# Side-chain substitutions in a minibinder against a Fido domain-containing protein

The target is a Fido domain-containing protein from Lactiplantibacillus fabifermentans.

Target sequence: MTVYLDAVQLQAMNKQLLAGTGERSFVRNSAGLDSIENLPKQRFFGTEAYPSLPAKLGITYIKLINLHCFEDANKRTAALALAMLADLNGWVLTYSNEELADLTIKVAALNDAQLDYDALYLAIENHLQPR

Starting binder sequence: SLKKENLDLAKFLLEKGANPNAANAKRFRLLLLQVKLFYLSSKSSDDSSDDSSDDSSEIEEIKEEIEEIFEELKDNPDFEARKEDGIYIITPKR

This is the structural model for those sequences.
Amino acid sequence: MTVYLDAVQLQAMNKQLLAGTGERSFVRNSAGLDSIENLPKQRFFGTEAYPSLPAKLGITYIKLINLHCFEDANKRTAALALAMLADLNGWVLTYSNEELADLTIKVAALNDAQLDYDALYLAIENHLQPR
Amino acid sequence: SLKKENLDLAKFLLEKGANPNAANAKRFRLLLLQVKLFYLSSKSSDDSSDDSSDDSSEIEEIKEEIEEIFEELKDNPDFEARKEDGIYIITPKR
């Protein structure tokens, strides 16, 4: 059974990674955060819109980067959420920290029309190793 | 701004220091474990399906690993370490 993160858990990630930085954790778009919680579960005509684990992880990650639901640390929250979702589902995300930073910056530089979602899901799949 | 956000991301994932890749990986894992502890604790406070002694055992293993990593990073001269409100905080020194 797939494990998902809800909006409260995503907020907790943002809060914890900002601890000690002097920056306050603040949700400026709570509706966007609720939308992100539900995206990996979406269905069309009874068929999952994101049927694979890499796709579920990828869409959550992309939207955390780009919807800017938090005042600060949207990219950092997305990177942590990707690793956490993999771990909660029994996988190790094998990107090095440099690779993860590079990926996050590249995704953020592209708008939704430019982003090749399937290529991203494949990249994530290639960096998931079973525990 | 985008430049600041990218710099903050780089500081978060790519720390400078004498042995930056190993220490950064441990710092990232410490944060991951603390978020997982919050996740597991949040689920156990709900009475919908609190059936798992496995969660209690996993919580204790996570707490032990958190302590081990924190003690290791506390002694690293590239980091400042403190506990605040039950959270283990590791920040790079300037």
């Amino acid at each position: 059974m797939t494990v998902y993160l809800d909006a409260v858990q995503l907020q907790a990630m943002n809060k914890q990674l900002l601890a000690g930085t002097g920056e306050r954790s603040f949700v400026r778009n709570s509706a966007g955060l609720d939308s992100i919680e539900n995206l990996p579960k979406q269905r069309f005509f009874g068929t999952e819109a994101y049927p694979s684990l890499p796709a579920k992880l990828g869409i959550t990650y992309i939207k955390l980067i780009n919807l800017h639901c938090f005042e600060d640390a949207n990219k950092r929250t997305a990177a942590l959420a990707l690793a956490m979702l993999a771990d909660l589902n029994g996988w190790v995300l094998t990107y090095s920290n440099e690779e993860l930073a590079d990926l996050t910056i590249k995704v953020a530089a592209l708008n939704d029309a430019q982003l090749d979602y399937d290529a991203l899901y494949l990249a994530i799949e290639n960096h998931l190793q079973p525990r | 701004s985008l430049k600041k956000e990218n710099l903050d991301l780089a500081k978060f994932l790519l720390e400078k220091g004498a042995n930056p890749n190993a220490a950064n990986a441990k710092r990232f894992r410490l944060l991951l474990l603390q978020v997982k502890l919050f996740y597991l604790s949040s689920k156990s406070s709900d009475d919908s399906s609190d059936d798992s002694s496995d969660d209690s055992s996993e919580i204790e293993e996570i707490k032990e690993e958190i302590e081990e990593i924190f003690e290791e990073l506390k002694d690293n001269p590239d980091f400042e370490a403190r506990k605040e409100d039950g959270i283990y905080i590791i920040t790079p020194k300037r």

All structures and outcomes described here are computed predictions rather than experimental measurements.

## 1. Glu5 to Leu

Glu5, in the binder's first helix, forms a salt bridge with target Lys75. Changing it to Leu likely makes the binder neither tighter nor looser than the starting design, which is retained. Leucine cannot pair with a charge and only grazes Lys75, so this salt bridge appears to contribute little.

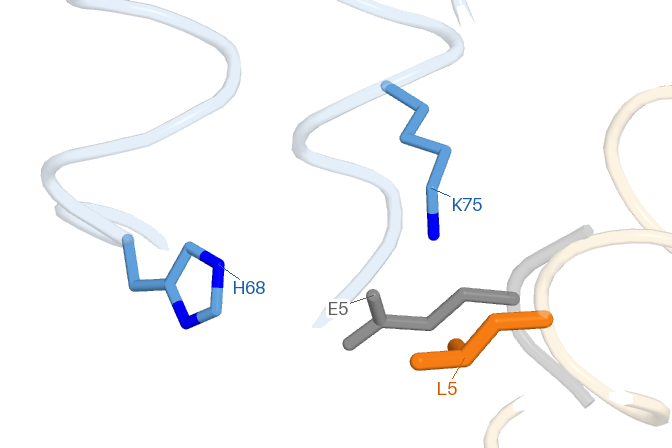
Glu5 to Leu beside target His68 and Lys75, with the old side chain in gray, the new one in orange and target residues in blue. Only one of the repeated predictions is pictured each time, with dashes for its possible hydrogen bonds; the text follows the consensus of the predictions, so the two can differ.

## 2. Leu32 to Ile

Leu32, in the binder's second helix, rests against target Leu80, Ala83 and Met84. For Leu32 to Ile, the model expects binding to fall, and the substitution is dropped. Isoleucine hardly reaches those residues. It is just as hydrophobic but branches closer to the backbone, which suggests that this patch depends on shape and reach.

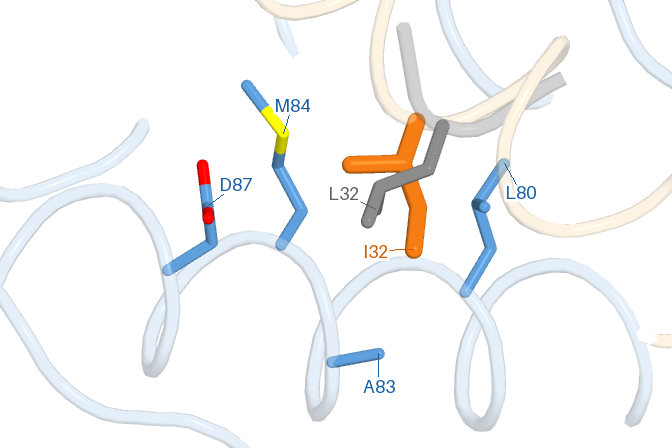
Leu32 to Ile, with target Leu80, Ala83, Met84 and Asp87.

## 3. Leu9 to Asn

Binder Leu9, in the first helix, lies among target Lys75, Arg76, Ala101, Thr104 and Ile105. Replacing it with Asn is predicted to make binding no different, so the starting design stays. Asparagine keeps contact only with Lys75, to which it hydrogen bonds, and binder Lys4 loses its salt bridge to target Glu23. The new bond may partly offset the lost packing.

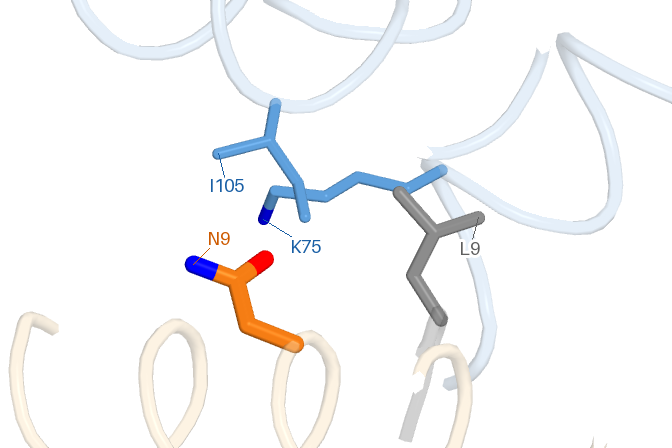
Leu9 to Asn, with target Lys75 and Ile105 and the old binder laid onto the new pose.

## 4. Leu9 to Gln and Leu13 to His

Binder Leu9 changes to Gln, and Leu13, a turn further along, to His. Leu9 occupies the site around target Lys75 and Ile105, while Leu13 contacts target Asn97, Leu100 and Ala101 and makes a backbone hydrogen bond with Asn97. The pair likely leaves the binder about as tight as before and is not kept.

Both new side chains touch target Ile105, and the glutamine also meets Lys75. Binder Phe12 picks up target Ala101 and Thr104, and binder Lys16 reaches Ala101. Neighbours may therefore cover surface that the leucines vacate.

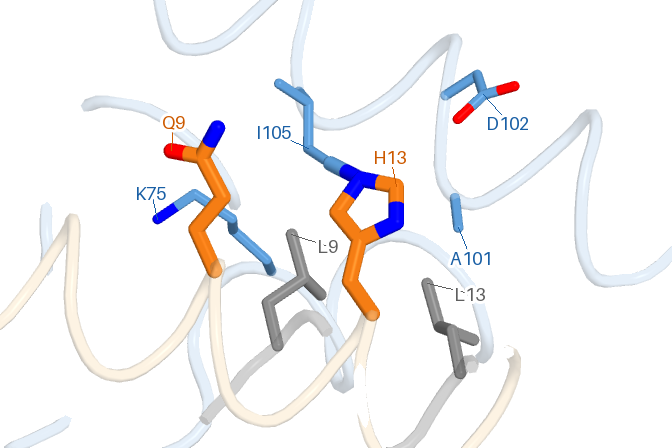
Leu9 to Gln and Leu13 to His, with target Lys75, Ala101, Asp102 and Ile105 and the old binder laid onto the new pose.

## 5. Leu13 to Arg and Tyr39 to Trp

Binder Leu13, next to target Asn97, Leu100 and Ala101, becomes Arg. Tyr39, which touches target Val3, Gln9 and Leu88 from the second helix, becomes Trp. The model expects binding to fall sharply, and the pair is discarded. The variant cannot be placed reliably on the target. A charge on a largely nonpolar patch or an oversized ring could be responsible, but their effects cannot be separated.

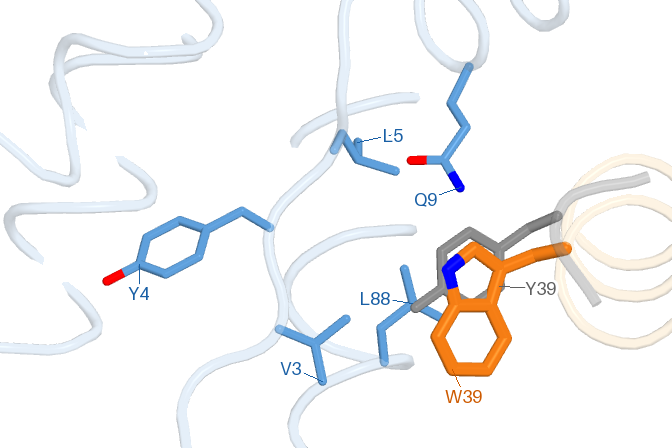
Tyr39 to Trp, with target Val3, Tyr4, Leu5, Gln9 and Leu88.

## 6. Phe12 to Glu and Phe28 to Met

Phe12, in the binder's first helix, lies against target Leu17 and Arg76; Phe28, in the second, covers target Leu80 and Ala83. Changing them to Glu and Met, respectively, is predicted to make binding much weaker, and neither is kept. No dependable bound arrangement emerges. Removing both rings plausibly strips away hydrophobic packing, although either substitution might account for the loss.

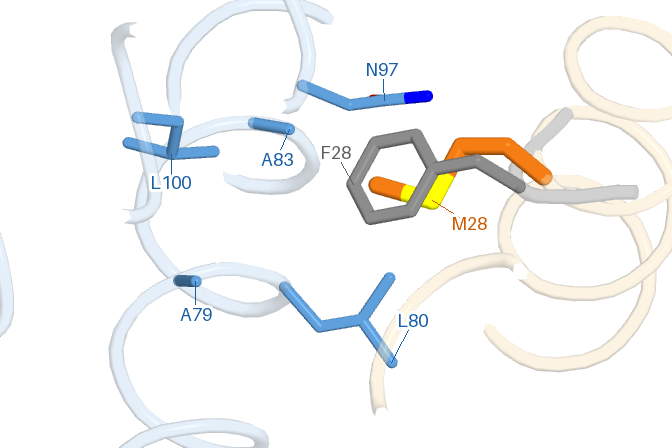
Phe28 to Met, with target Ala79, Leu80, Ala83, Asn97 and Leu100.

## 7. Val35 to Phe

Val35, in the binder's second helix, contacts target Met13 and Met84. Changing it to Phe likely makes the binder much tighter, and this variant becomes the best design so far.

The ring keeps both methionine contacts and extends to target Leu5 and Gln9. Valine probably leaves this largely hydrophobic site underfilled, whereas phenylalanine can span it, and the flexible methionines are good partners for an aromatic face. Peripheral contacts also shift: binder Thr91 replaces Ile89 against target Gly20, and binder Leu31 loses target Gln16.

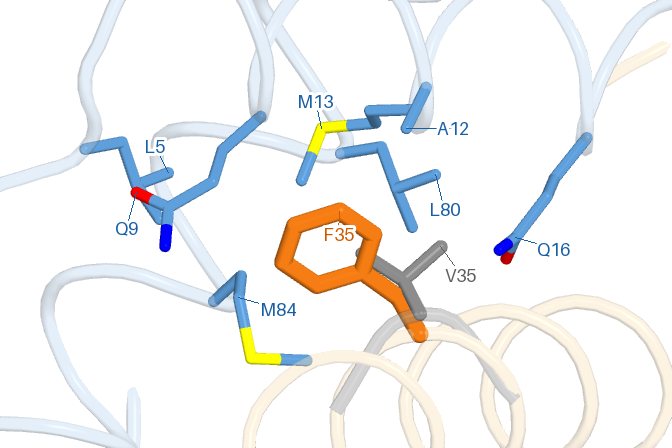
Val35 to Phe, with target Leu5, Gln9, Ala12, Met13, Gln16, Leu80 and Met84.

## 8. Leu31 to Arg

Binder Leu31, in the second helix, now touches only target Leu80. For Leu31 to Arg, the model expects binding to hold, so the Phe35 design is retained. Arginine stays against Leu80 and hydrogen bonds to the backbone of target Gln16. Its aliphatic stem can probably stand in for leucine while its charged tip finds a polar partner.

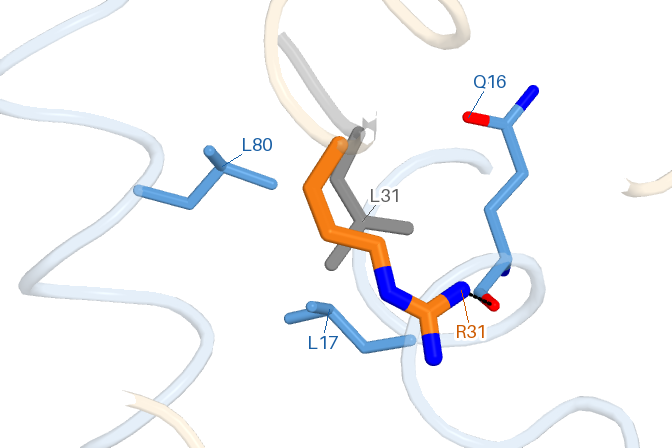
Leu31 to Arg, with target Gln16, Leu17 and Leu80.

## 9. Leu32 to Trp

Binder Leu32, still on target Leu80, Ala83 and Met84, is replaced with Trp. This is predicted to make binding no different and is not carried forward. Unlike isoleucine, tryptophan maintains the original contacts, and it adds target Asp87. However, binder Phe28 loses target Ala83 and binder Lys36 loses target Met84. The larger ring may simply take over surface that its neighbours already cover.

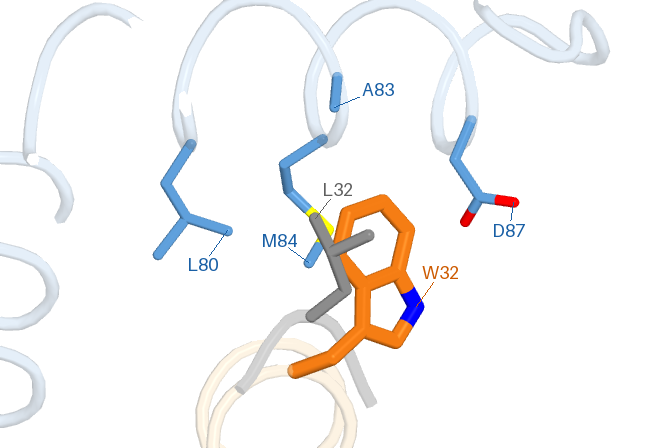
Leu32 to Trp, with target Leu80, Ala83, Met84 and Asp87.

## 10. Asn6 to Asp and Pro20 to Asn

Binder Asn6, which touches target Ile105 from the first helix, becomes Asp. Pro20, in the second helix and without lasting target contact, becomes Asn. Together they likely make the binder tighter, and both join Phe35 in the best design so far.

Asp6 keeps Ile105 and forms a salt bridge with target Lys75, while Asn20 remains off the interface. Binder Asn24 gains a backbone hydrogen bond with target Asn97, and Phe28 reaches target Leu100, although both contacts also appear in step 8 without benefit. The charge pair may help, or removing proline may relax the helix; neither substitution can be credited alone.

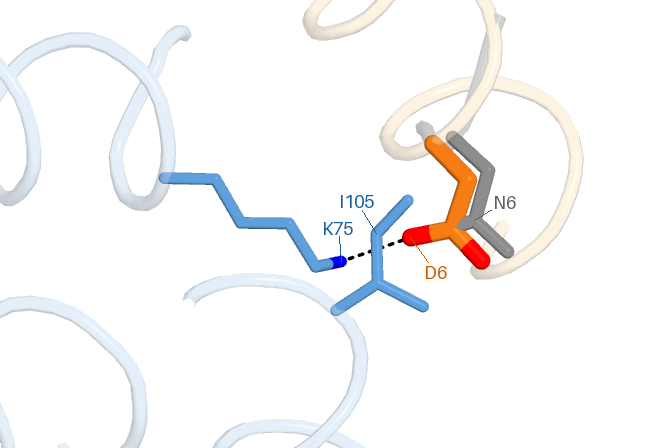
Asn6 to Asp, with target Lys75 and Ile105.

## 11. Leu31 to Glu

Binder Leu31, beside target Leu80, is changed to Glu. The model expects binding to hold, and leucine is retained. Glutamate hydrogen bonds with target Gln16 and touches Leu17 as well as Leu80. Since either charge is tolerated here, the position probably lies at the rim of the interface, where new hydrogen bonds do little more than replace those made with water.

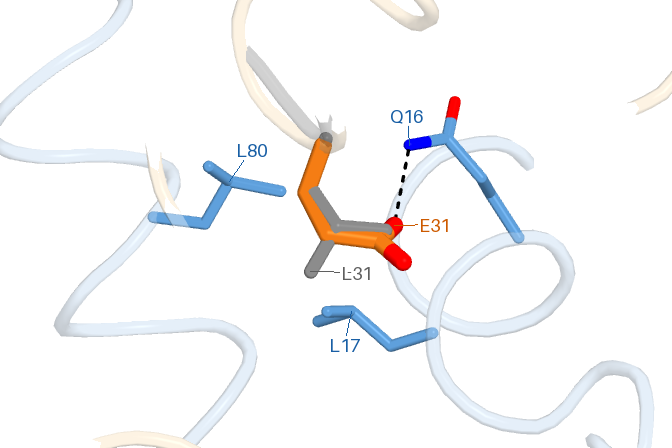
Leu31 to Glu, with target Gln16, Leu17 and Leu80.

## 12. Leu32 to Lys and Gln34 to Lys

Two residues of the binder's second helix become Lys: Leu32, which covers target Leu80, Ala83 and Met84, and Gln34, which only brushes target Gln16. The pair is predicted to make binding much weaker and is set aside. Lys32 retains only Met84, Lys34 stays marginal, and binder Phe35 loses its contact with target Ala12. Lost hydrophobic packing is a possible cause, but this step cannot distinguish between the lysines.

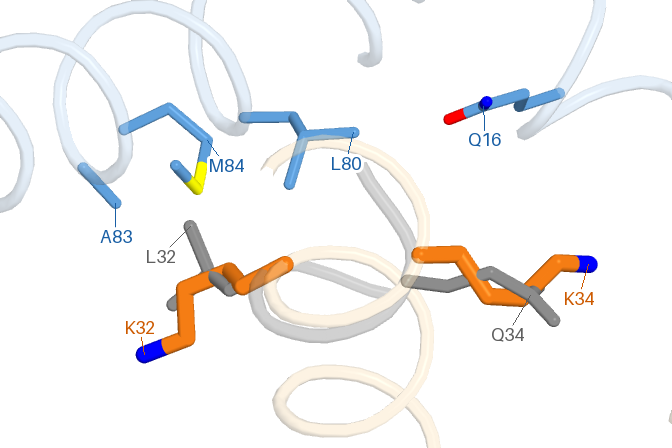
Leu32 to Lys and Gln34 to Lys, with target Gln16, Leu80, Ala83 and Met84.

## 13. Gln34 to Lys and Glu84 to Phe

Binder Gln34, at the edge of target Gln16, becomes Lys, while Glu84, in the binder's first strand and with no persistent target contact, becomes Phe. The combination likely makes the binder much looser and is dropped. The model finds no trustworthy placement for it. Lys34 is shared with the previous step, which casts suspicion on it without isolating it.

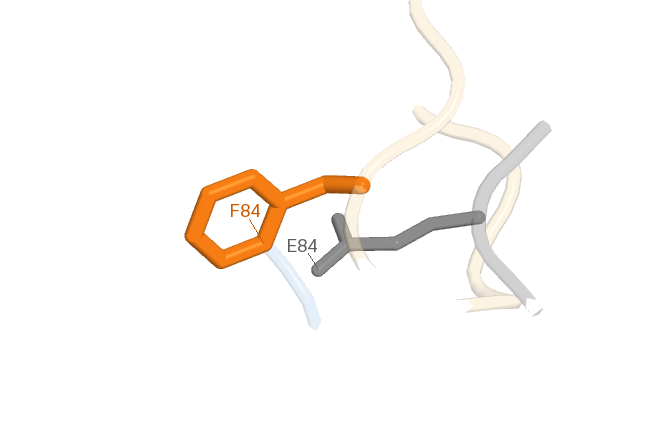
Glu84 to Phe, with the variant laid onto the earlier design's pose and no target residue close enough to draw.

## 14. Leu14 to Met and Glu84 to Phe

Leu14, in the binder's first helix, touches target Asn97 and Glu98. It changes to Met, alongside binder Glu84 to Phe away from the interface. The model expects binding to hold, and neither is adopted. Met14 keeps only Glu98, Phe84 makes no lasting target contact, and binder Arg82 gains a hydrogen bond to the backbone of target Gly20. Phe84 thus seems an unlikely cause of the loss in step 13.

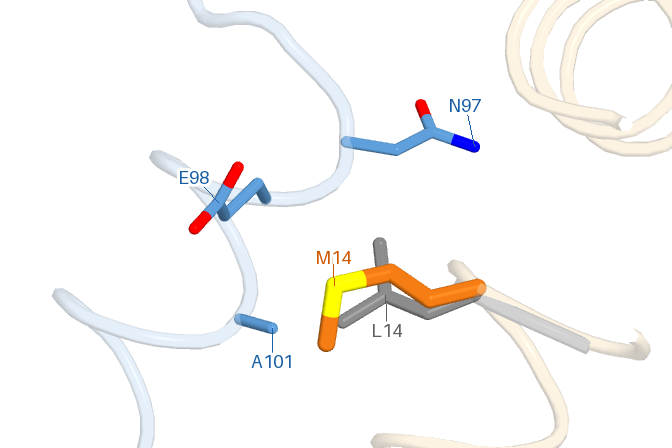
Leu14 to Met, with target Asn97, Glu98 and Ala101.

## 15. Gln34 to Lys

Binder Gln34, in slight contact with target Gln16, is changed to Lys on its own. This is predicted to make binding much weaker, so glutamine stays. Lysine likewise only skims Gln16, and binder Phe35 even gains a backbone hydrogen bond with that residue. The contacts do not explain the result. Nevertheless, Lys34 alone could account for the losses in steps 12 and 13, leaving the effect of Lys32 unresolved.

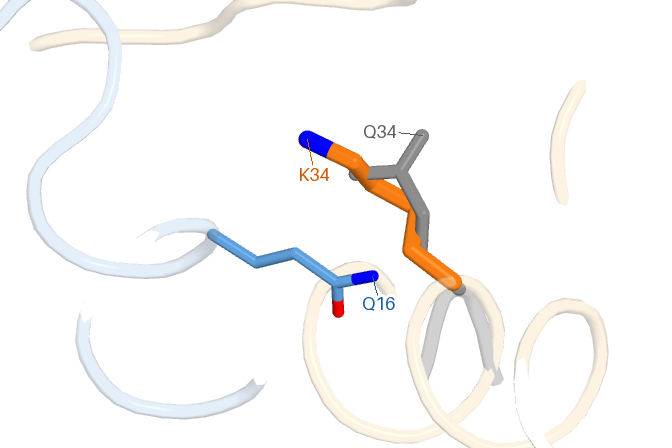
Gln34 to Lys, with target Gln16.

## 16. Glu5 to Asp and Leu14 to Met

In the binder's first helix, Glu5, which lies against target Lys75 and pairs with its charge, becomes Asp. Leu14, beside target Asn97 and Glu98, becomes Met. The binder is likely neither tighter nor looser, and the pair is not kept. The shorter Asp5 preserves the salt bridge without the packing, and Met14 touches only Glu98. Together with step 1, this suggests that position 5 is permissive.

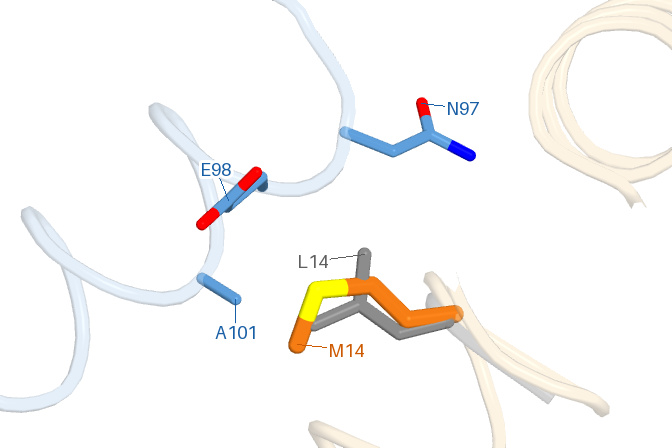
Leu14 to Met, with target Asn97, Glu98 and Ala101.

## 17. Leu14 to Met

Binder Leu14, contacting target Asn97 and Glu98, is changed to Met alone. The model expects binding to hold, and the best design so far stands. Methionine again keeps Glu98 and gives up Asn97. This polar surface probably makes little distinction between two hydrophobic side chains of similar size.

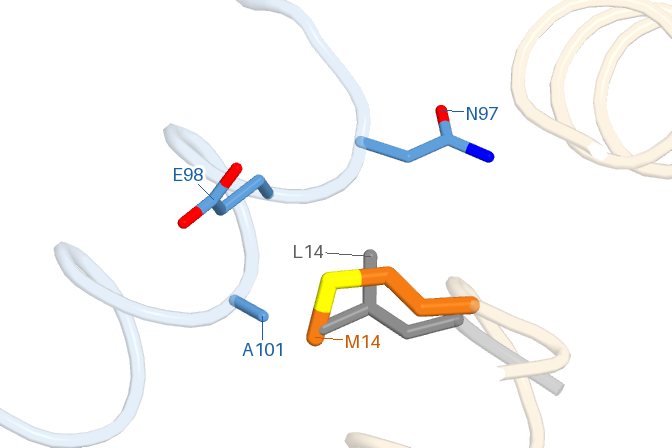
Leu14 to Met, shown with target Asn97, Glu98 and Ala101.

## The resulting design and what the target favors

The best design overall carries Asn6 to Asp, Pro20 to Asn and Val35 to Phe. It is predicted to bind much more tightly than the starting design, and the model is confident in its interface.

Final binder sequence: SLKKEDLDLAKFLLEKGANNNAANAKRFRLLLLQFKLFYLSSKSSDDSSDDSSDDSSEIEEIKEEIEEIFEELKDNPDFEARKEDGIYIITPKR

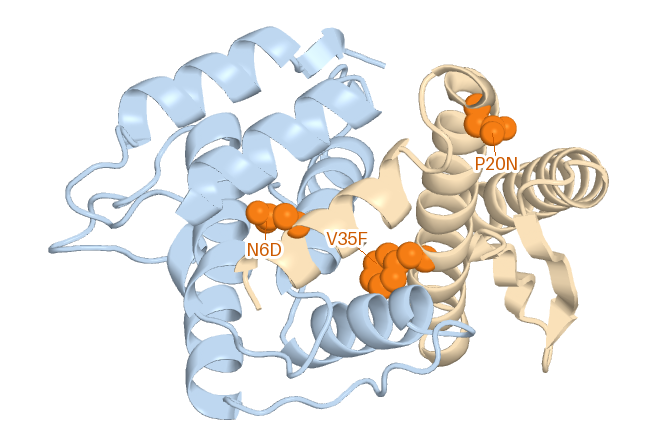
The final complex, with the target in pale blue, the binder in pale orange and side chains that differ from the start as orange spheres.

The predictions favor a hydrophobic face on the binder's second helix, fitted to the target surface around Met13, Leu80 and Met84. The clearest preference is for phenylalanine over valine at binder position 35, where the ring spans target Leu5, Gln9, Ala12, Met13 and Met84. Binder position 32 suits a side chain that reaches target Leu80, Ala83 and Met84, as leucine and tryptophan do. Binder Phe12, Leu13, Phe28 and Tyr39 complete this surface and are prudent to keep, although they were only varied in pairs.

Around the edges, the predictions favor Asp6 opposite target Lys75 when combined with Asn20. Binder positions 5, 9, 14 and 31 accept the alternatives tried without gain, so an extra hydrogen bond there need not improve predicted affinity.

The predictions argue against isoleucine at binder position 32 and against the pairs Arg13 with Trp39 and Glu12 with Met28. They argue most consistently against lysine at binder position 34, where glutamine is favored despite making almost no contact with the target.